# Nanobody substitutions against a Vibrionaceae TetR/AcrR family regulator

The target is a TetR/AcrR family transcriptional regulator from Vibrionaceae.

Target sequence: MARITKAKWEENFANYNAIILRIFLNEGWDHVTYDRLSKETGLRKSTLQGYYPSNTDFEVALKGKVFPIIAQHLDFESKEALIASWQSAMKDTQFRMVMRMFVMHAYKKGADGSGRQGVLGLGKLIADKLPEDDALETIRLLFGLTVTELMGIDETSF

Starting nanobody, numbered sequentially along the chain: QVQLVESGGGLVQAGGSLRLSCAASGRTDGIAMMAWFRQAPGKEREFVAAVFRRGLTLYADSVKGRFTISRDNAKNTVFLQMNSLKPEDTAVYYCAAYPQDYEGYLVDPYLYWGQGTQVTVSS

A model of the two together, with the target as the first chain:
């Protein structure tokens, strides 16, 4: 009896995590809420709190999923290739939503946000794959590019 | 709807080499990453190496410098060149593919798995 209940709980948890990921990648992190999940699942908020005690717990749905979504678009052959592929990737909806989340975490959480860990991981990867380039300088260029792309700023804007 | 078929496993003496292949068939235009995992008897399955669509490669620390993953996107085939093999590399090696398609992404980051190929390294 308890094992069947645990197995069903785990199946439910996986399905709800998939719904969270879908909302995030299509609409953005600020749309991941108890109210929205209640609408999508038909469950009461109190039932959802059994899986996600707080809003922070929704981030479990992203574990192990975000890096492949990002990395598939990127070309680490050179600094120039990385920058060009990143700019092209900003046209992809899922890539954009991940980047929006990083910017939002910097704004709302600063050094306490989980986005910090993601940026540090990216820096280590850049240092590993592009050892002749300054990883922090490269990250600064990529995030400057990210912000201007999110604002819709390009050469025609001037 | 992707099928993965591994080949190239076998018995080899320590210090030797093997080259594993994994051919993907079916709807392969949505594969973001292909990877190798391995499972020794009585142990959990562990990550070995991955290659992404645009050429980024990642390796487990235990195989860095000895193993090389590569991908032939035209043939939807991934390879694992295993050099300087050790008895602790003995395992069943599994190919995995990570879908790009958001709609198919419900339960497991690796929706598609091969059947596995045995690699045995004798001392």
């Amino acid at each position: 009896m308890a094992r069947i209940t645990k197995a069903k709980w785990e199946e439910n948890f996986a399905n709800y995590n998939a719904i969270i990921l879908r909302i995030f990648l299509n609409e953005g992190w600020d749309h991941v809420t108890y109210d929205r999940l209640s609408k999508e699942t038909g469950l009461r908020k109190s039932t959802l709190q059994g899986y996600y005690p707080s809003n922070t717990d929704f981030e479990v749905a992203l574990k192990g999923k975000v890096f492949p979504i990002i990395a598939q678009h990127l070309d680490f052959e050179s600094k120039e290739a990385l920058i060009a592929s990143w700019q092209s990737a900003m046209k992809d909806t899922q890539f954009r939503m991940v980047m929006r989340m990083f910017v939002m975490h910097a704004y709302k959480k600063g050094a306490d946000g989980s986005g910090r860990q993601g940026v540090l991981g990216l820096g280590k990867l850049i240092a590993d794959k592009l050892p002749e380039d300054d990883a922090l300088e490269t990250i600064r260029l990529l995030f400057g590019l990210t912000v201007t792309e999110l604002m819709g700023i390009d050469e025609t804007s001037f | 709807q992707v099928q993965l078929v591994e080949s190239g496993g076998g018995l080899v003496q320590a210090g030797g080499s093997l080259r594993l292949s994994c051919a993907a068939s079916g709807r392969t235009d949505g594969i973001a990453m292909m990877a190798w995992f391995r499972q020794a008897p009585g142990k959990e399955r562990e990550f070995v190496a991955a290659v992404f669509r645009r050429g980024l490669t990642l390796y487990a620390d235990s195989v860095k410098g000895r193993f090389t993953i590569s991908r032939d996107n035209a043939k939807n085939t991934v390879f694992l060149q295993m050099n300087s093999l050790k008895p602790e590399d003995t395992a069943v090696y599994y190919c995995a593919a990570y879908p790009q398609d958001y709609e198919g992404y419900l339960v497991d980051p690796y929706l598609y798995w091969g059947q596995g190929t045995q690699v045995t390294v004798s001392s």

All structures and effects on binding are a prediction model's plausible guesses, not measurements.

## CDR2 and the target's surface around Gln72

What happens when the nanobody takes Phe52Gly and Thr57Val together?

Result: Computed binding goes down sharply. In the parent sequence, Phe52 rests against the target's Phe67, Pro68, Ala71 and Gln72, while Thr57 makes two hydrogen bonds to the target's Lys129, one involving backbone. The variant has no reliable predicted placement. Glycine removes a broad ring and valine removes a hydroxyl, so either could be responsible.

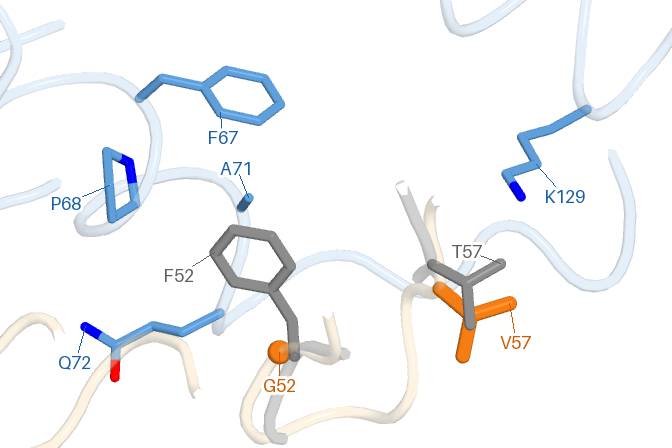
Phe52Gly and Thr57Val with the target's Phe67, Pro68, Ala71, Gln72 and Lys129, showing old side chains in gray, new ones in orange and target residues in blue. Here and below, any dashes link polar atoms that lie close in one sampled model; a bond that most other predictions lack is treated as absent in the text.

How do Arg54His and Leu56Phe, in the same loop, fare?

Result: Again, computed binding falls steeply. Arg54 ordinarily touches the target's His73 and forms a salt bridge with Asp75, and Leu56 nestles among the target's Phe76, Leu125 and Lys129. The model cannot settle on how this variant sits. Histidine is shorter and mostly uncharged, and phenylalanine may crowd leucine's niche, but their effects cannot be separated.

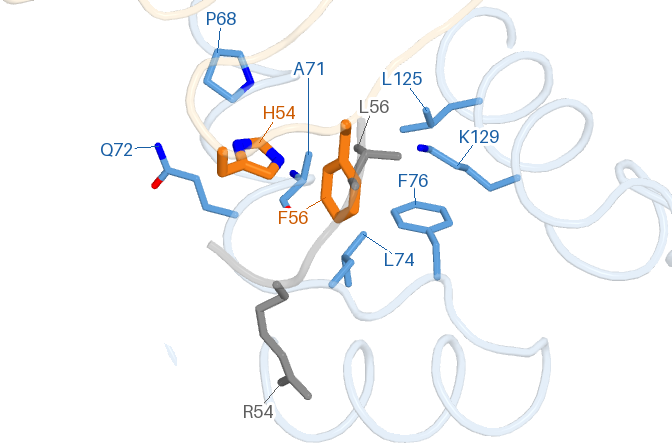
Arg54His and Leu56Phe near the target's Gln72, Leu74, Phe76, Leu125 and Lys129.

## CDR3 near the target's Lys65, and the edge of CDR2

What does Asp108Ser do in CDR3?

Result: Computed binding stays about level. Asp108 has no lasting contact with the target, and serine only grazes the target's Lys65, so the charge here seems dispensable. Elsewhere, the nanobody's Arg53 loses its hydrogen bond to the target's Gln72 at no evident cost.

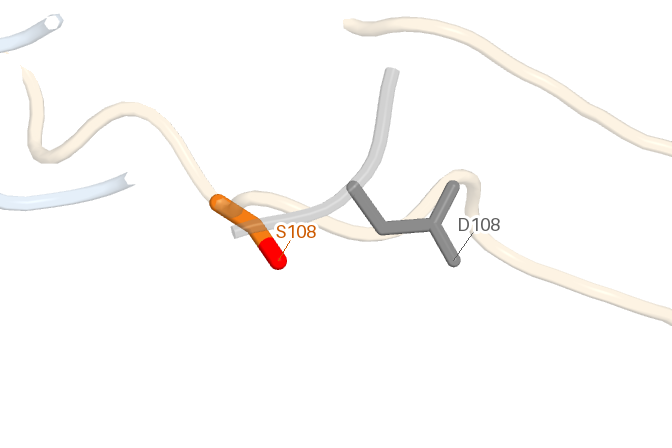
Asp108Ser, with the old binder overlaid on the new pose and no target residue near enough to draw.

What about Tyr105Phe, which removes a hydroxyl from CDR3?

Result: This substitution sends computed binding down. Tyr105 lies against the target's Leu21 and Lys65, whereas phenylalanine keeps Leu21 and exchanges Lys65 for Ile69. The more polar ring may suit the lysine's surroundings better, though no hydrogen bond is seen to confirm that.

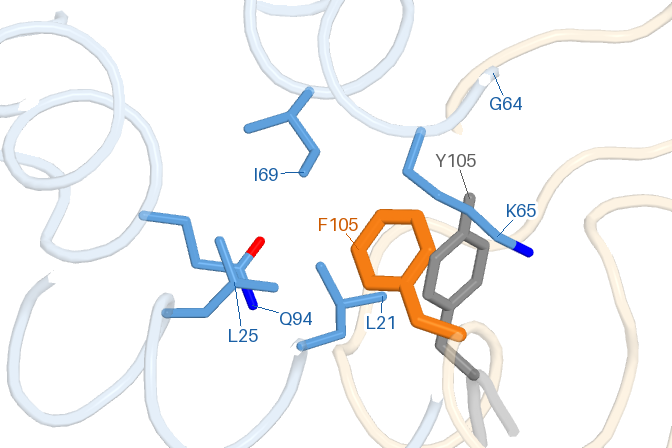
Tyr105Phe among the target's Leu21, Leu25, Lys65 and Ile69.

Back in CDR2, what follows from Leu58Pro?

Result: There is a large drop in computed binding. Leu58 makes a hydrophobic contact with the target's Phe67, and the proline variant yields no dependable arrangement of the complex. Proline has less reach and restricts the backbone, so it may both lose that contact and distort the neighbouring stretch of CDR2.

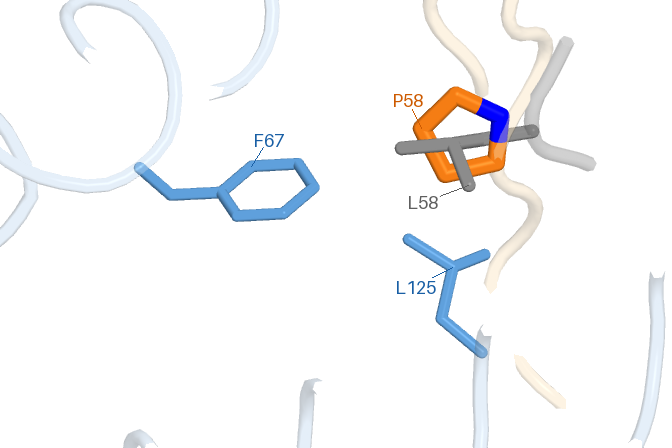
Leu58Pro beside the target's Phe67 and Leu125.

How does Tyr105Phe behave when paired with Arg54Lys in CDR2?

Result: The pair leaves computed binding roughly unchanged. Lys54 touches the target's His73 and Leu74 but lacks arginine's salt bridge to Asp75. Phe105 again meets the target's Leu21 and Ile69, and the nanobody's Tyr102 gains contact with the target's Asn26. Since Tyr105Phe alone is unfavorable, lysine may compensate, and the salt bridge appears not to be essential.

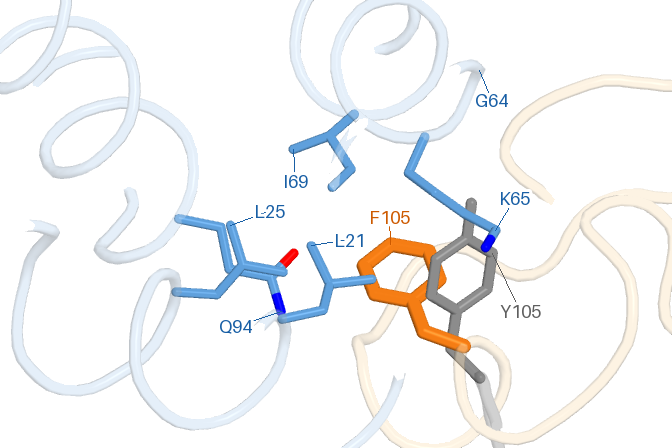
Tyr105Phe in the paired variant, with the target's Leu21, Leu25, Lys65 and Ile69.

What does a negative charge in CDR3, Pro109Glu, do?

Result: Computed binding hardly moves. Pro109 only brushes the target's Lys65, and glutamate makes no steady contact. An acidic residue placed near a lysine does not necessarily pair with it.

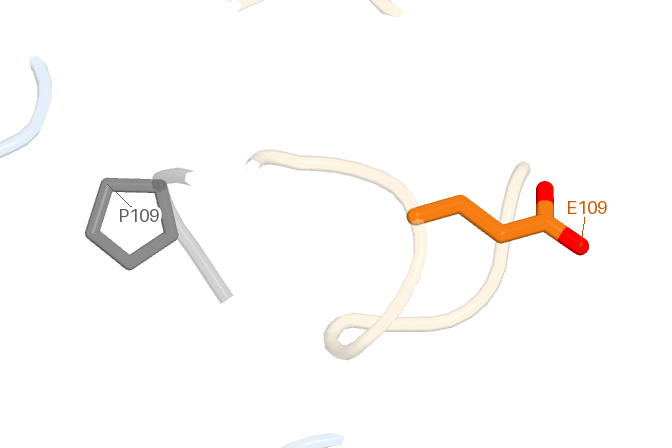
Pro109Glu, with the old binder overlaid on the new pose and no target residue in drawing range.

And the uncharged counterpart, Pro109Gln?

Result: Here too, computed binding holds steady. Glutamine gives up proline's faint contact with the target's Lys65, and the hydrogen bond from the nanobody's Arg53 to the target's Gln72 lapses. Position 109 seems to contribute little, and the starting design remains the parent sequence.

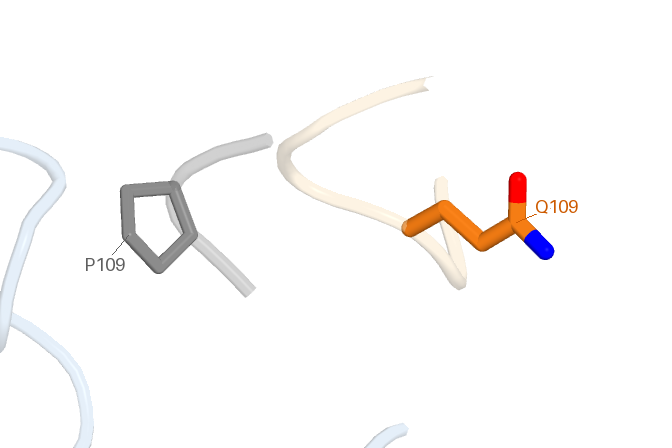
Pro109Gln, with the old binder overlaid on the new pose and no target residue close enough to show.

## CDR3 and the target's helices around Leu25 and Ile69

What comes of exchanging a CDR3 ring for a branched side chain, Tyr102Ile?

Result: Computed binding goes up. Tyr102 touches the target's Leu25, while isoleucine reaches both Leu25 and Arg22, and the nanobody's Tyr110 gains contact with the target's Lys65. The compact hydrophobic side chain may let the loop settle more closely in this setting. This variant becomes the parent sequence.

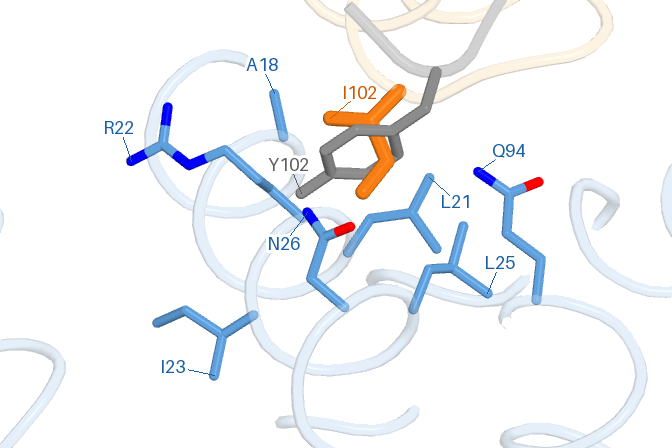
Tyr102Ile facing the target's Leu21, Arg22, Leu25 and Asn26.

With Ile102 in place, what do Tyr98Leu and Glu103Asp do in CDR3?

Result: Together they push computed binding up. In the parent sequence, Tyr98 touches the target's Lys65 and Pro68 and hydrogen bonds to the Lys65 backbone. Leucine keeps only Pro68, but the nanobody's Tyr110 now bonds to that backbone and leans on the target's Ile69. Meanwhile, the nanobody's Tyr105 leaves Ile69, and its Leu106 leaves the target's Ala18.

The smaller residue at 98 may make room for Tyr110. Neither Glu103 nor Asp103 steadily touches the target, but an effect on loop shape is possible, so neither substitution can take sole credit. Both are carried forward.

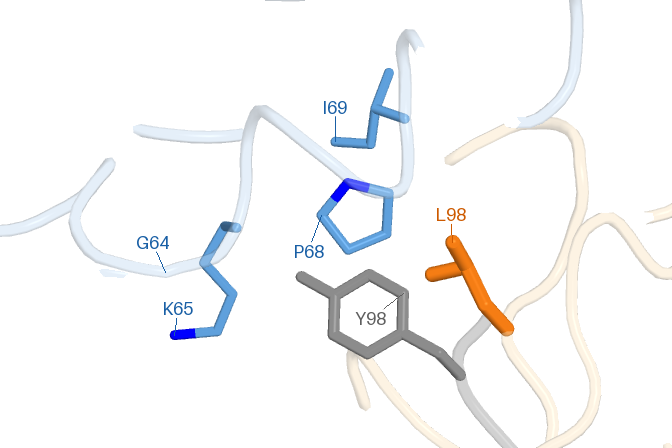
Tyr98Leu next to the target's Gly64, Lys65, Pro68 and Ile69.

What is the effect of Ala32Ile in CDR1 with Leu106Ile in CDR3?

Result: Computed binding goes down. Ile32 touches the target's Gln72, just as alanine does. Leu106 only skims the target's Arg22, whereas Ile106 meets Ile69. The nanobody's Arg54 gains a hydrogen bond to the backbone of the target's His73, but Arg53 stops resting against the target's Gln72, and Tyr110 loses both its hydrogen bond and its packing at Lys65. Those losses may outweigh the gains.

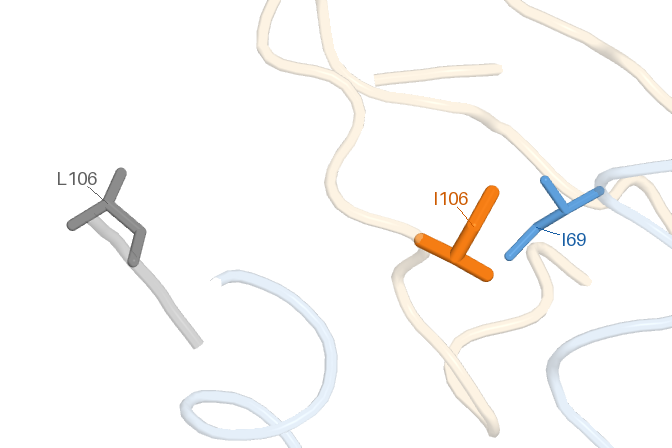
Leu106Ile and the target's Ile69, with the old binder overlaid on the new pose.

What does Leu106Ile do alone?

Result: Computed binding declines here as well, so this substitution is enough to cause a loss. Ile106 contacts the target's Ile69 and adds a backbone hydrogen bond with Gln94, and the nanobody's Tyr110 picks up the target's Ala18. However, Tyr110 again loses its bond to the Lys65 backbone, and the nanobody's Arg53 lets go of the target's Gln72. Isoleucine branches closer to the backbone than leucine, which may shift the loop.

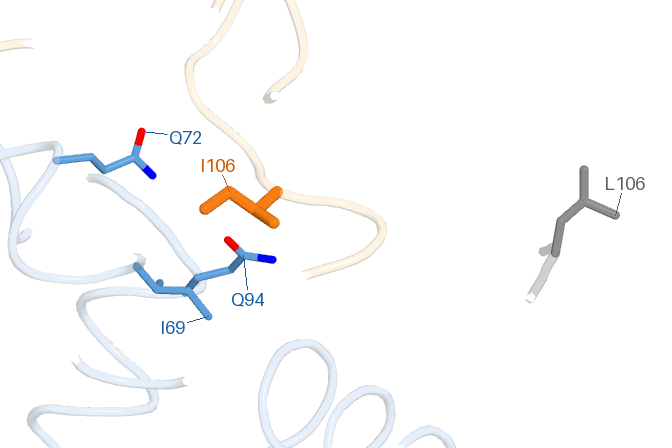
Leu106Ile with the target's Ile69, Gln72 and Gln94, and the old binder overlaid on the new pose.

## CDR3 beside the target's Gln72 and Gln94

How does the nanobody respond to Gln100Leu and Leu111Asp, both in CDR3?

Result: Computed binding goes far down. Gln100 has a backbone hydrogen bond with the target's Gln72, while leucine merely grazes Gln72 and Gln94. Position 111 has no steady target contact with either side chain. The nanobody's Tyr110 loses its hold on the target's Lys65 and Ile69, suggesting that one or both substitutions rearrange CDR3.

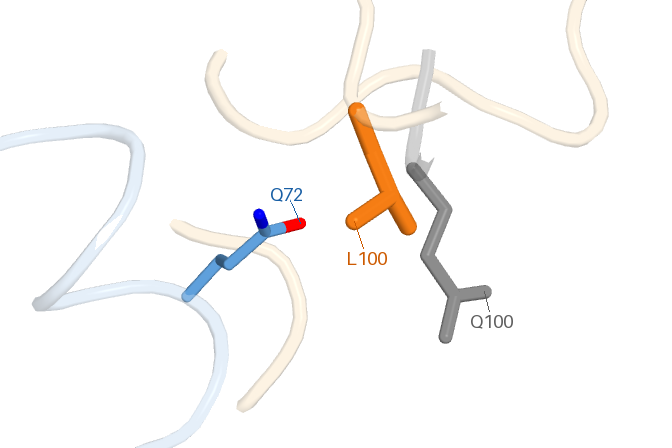
Gln100Leu beside the target's Gln72.

What happens with Ile102Tyr, which restores the original residue now that Leu98 and Asp103 are present?

Result: Computed binding rises. Ile102 here touches only the target's Leu25, while tyrosine spans Leu21, Leu25 and Ile69 and makes a backbone hydrogen bond with Gln94. The nanobody's Tyr105 also gains contact with the target's Arg22. The preference at 102 has reversed, perhaps because the altered loop positions the ring to cover more hydrophobic surface. This variant is the new parent sequence.

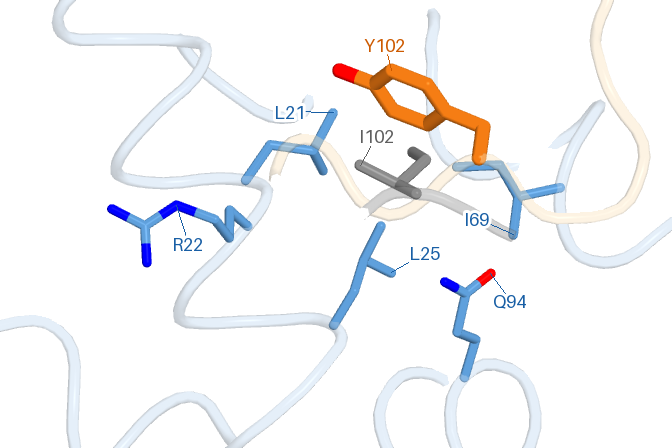
Ile102Tyr among the target's Leu21, Arg22, Leu25, Ile69 and Gln94.

On this parent sequence, what does Gln100Leu do by itself?

Result: Computed binding drops steeply. Leucine makes fuller contact with the target's Gln72 than glutamine's light touch. Yet the nanobody's Arg54 loses its salt bridge to the target's Asp75, and Tyr110 loses its bond to the Lys65 backbone and its contact with Ile69. Glutamine may support the loop's shape, although the local contacts do not explain the size of the loss.

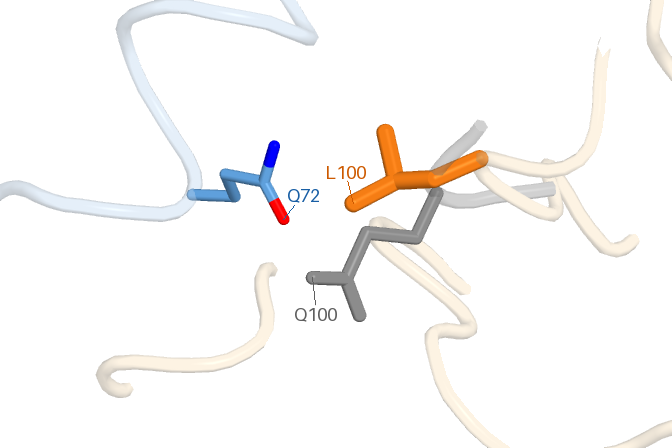
Gln100Leu and the target's Gln72, with the old binder overlaid on the new pose.

## The whole interface

The best design is the variant with Tyr102 restored, which differs from the start only by Tyr98Leu and Glu103Asp. Its computed binding is far above the starting level, and its interface is predicted with confidence.

Best sequence: QVQLVESGGGLVQAGGSLRLSCAASGRTDGIAMMAWFRQAPGKEREFVAAVFRRGLTLYADSVKGRFTISRDNAKNTVFLQMNSLKPEDTAVYYCAALPQDYDGYLVDPYLYWGQGTQVTVSS

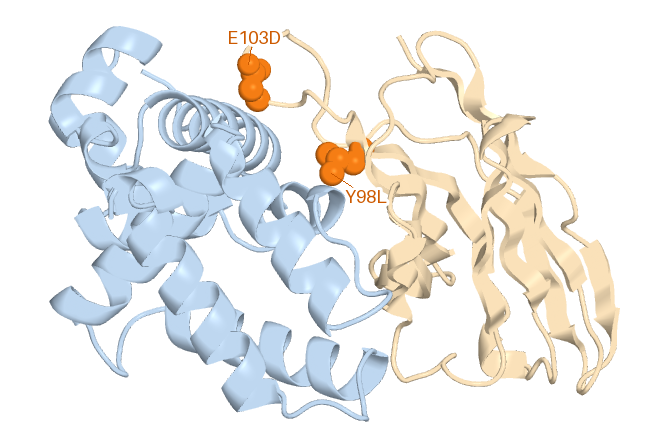
The whole complex, with the target in pale blue, the nanobody in pale orange and the side chains that differ from the start as orange spheres.

What does this target want from a binder?

In CDR2, the predictions favor keeping the aromatic Phe52 over the target's Pro68, Ala71 and Gln72, the hydrophobic Leu56 by Phe76 and Leu125, the polar Thr57 at Lys129, and Leu58 against Phe67. Of these, only Leu58 is tested alone. A long, positive side chain appears to suit position 54, near the target's His73 and Asp75.

In CDR3, they favor Leu98 against the target's Pro68, together with Asp103. In that setting, Tyr102 covers the target's Leu21, Leu25 and Ile69, while Tyr110 bonds to the Lys65 backbone. Every variant that loses this Tyr110 bond has lower computed binding. Positions 108 and 109 tolerate the polar replacements tried.

The predictions disfavor Leu58Pro, Gln100Leu, Leu106Ile, Tyr105Phe on its own, and the pairs Phe52Gly with Thr57Val and Arg54His with Leu56Phe. A new local contact is of little predicted value if it costs the interactions around it.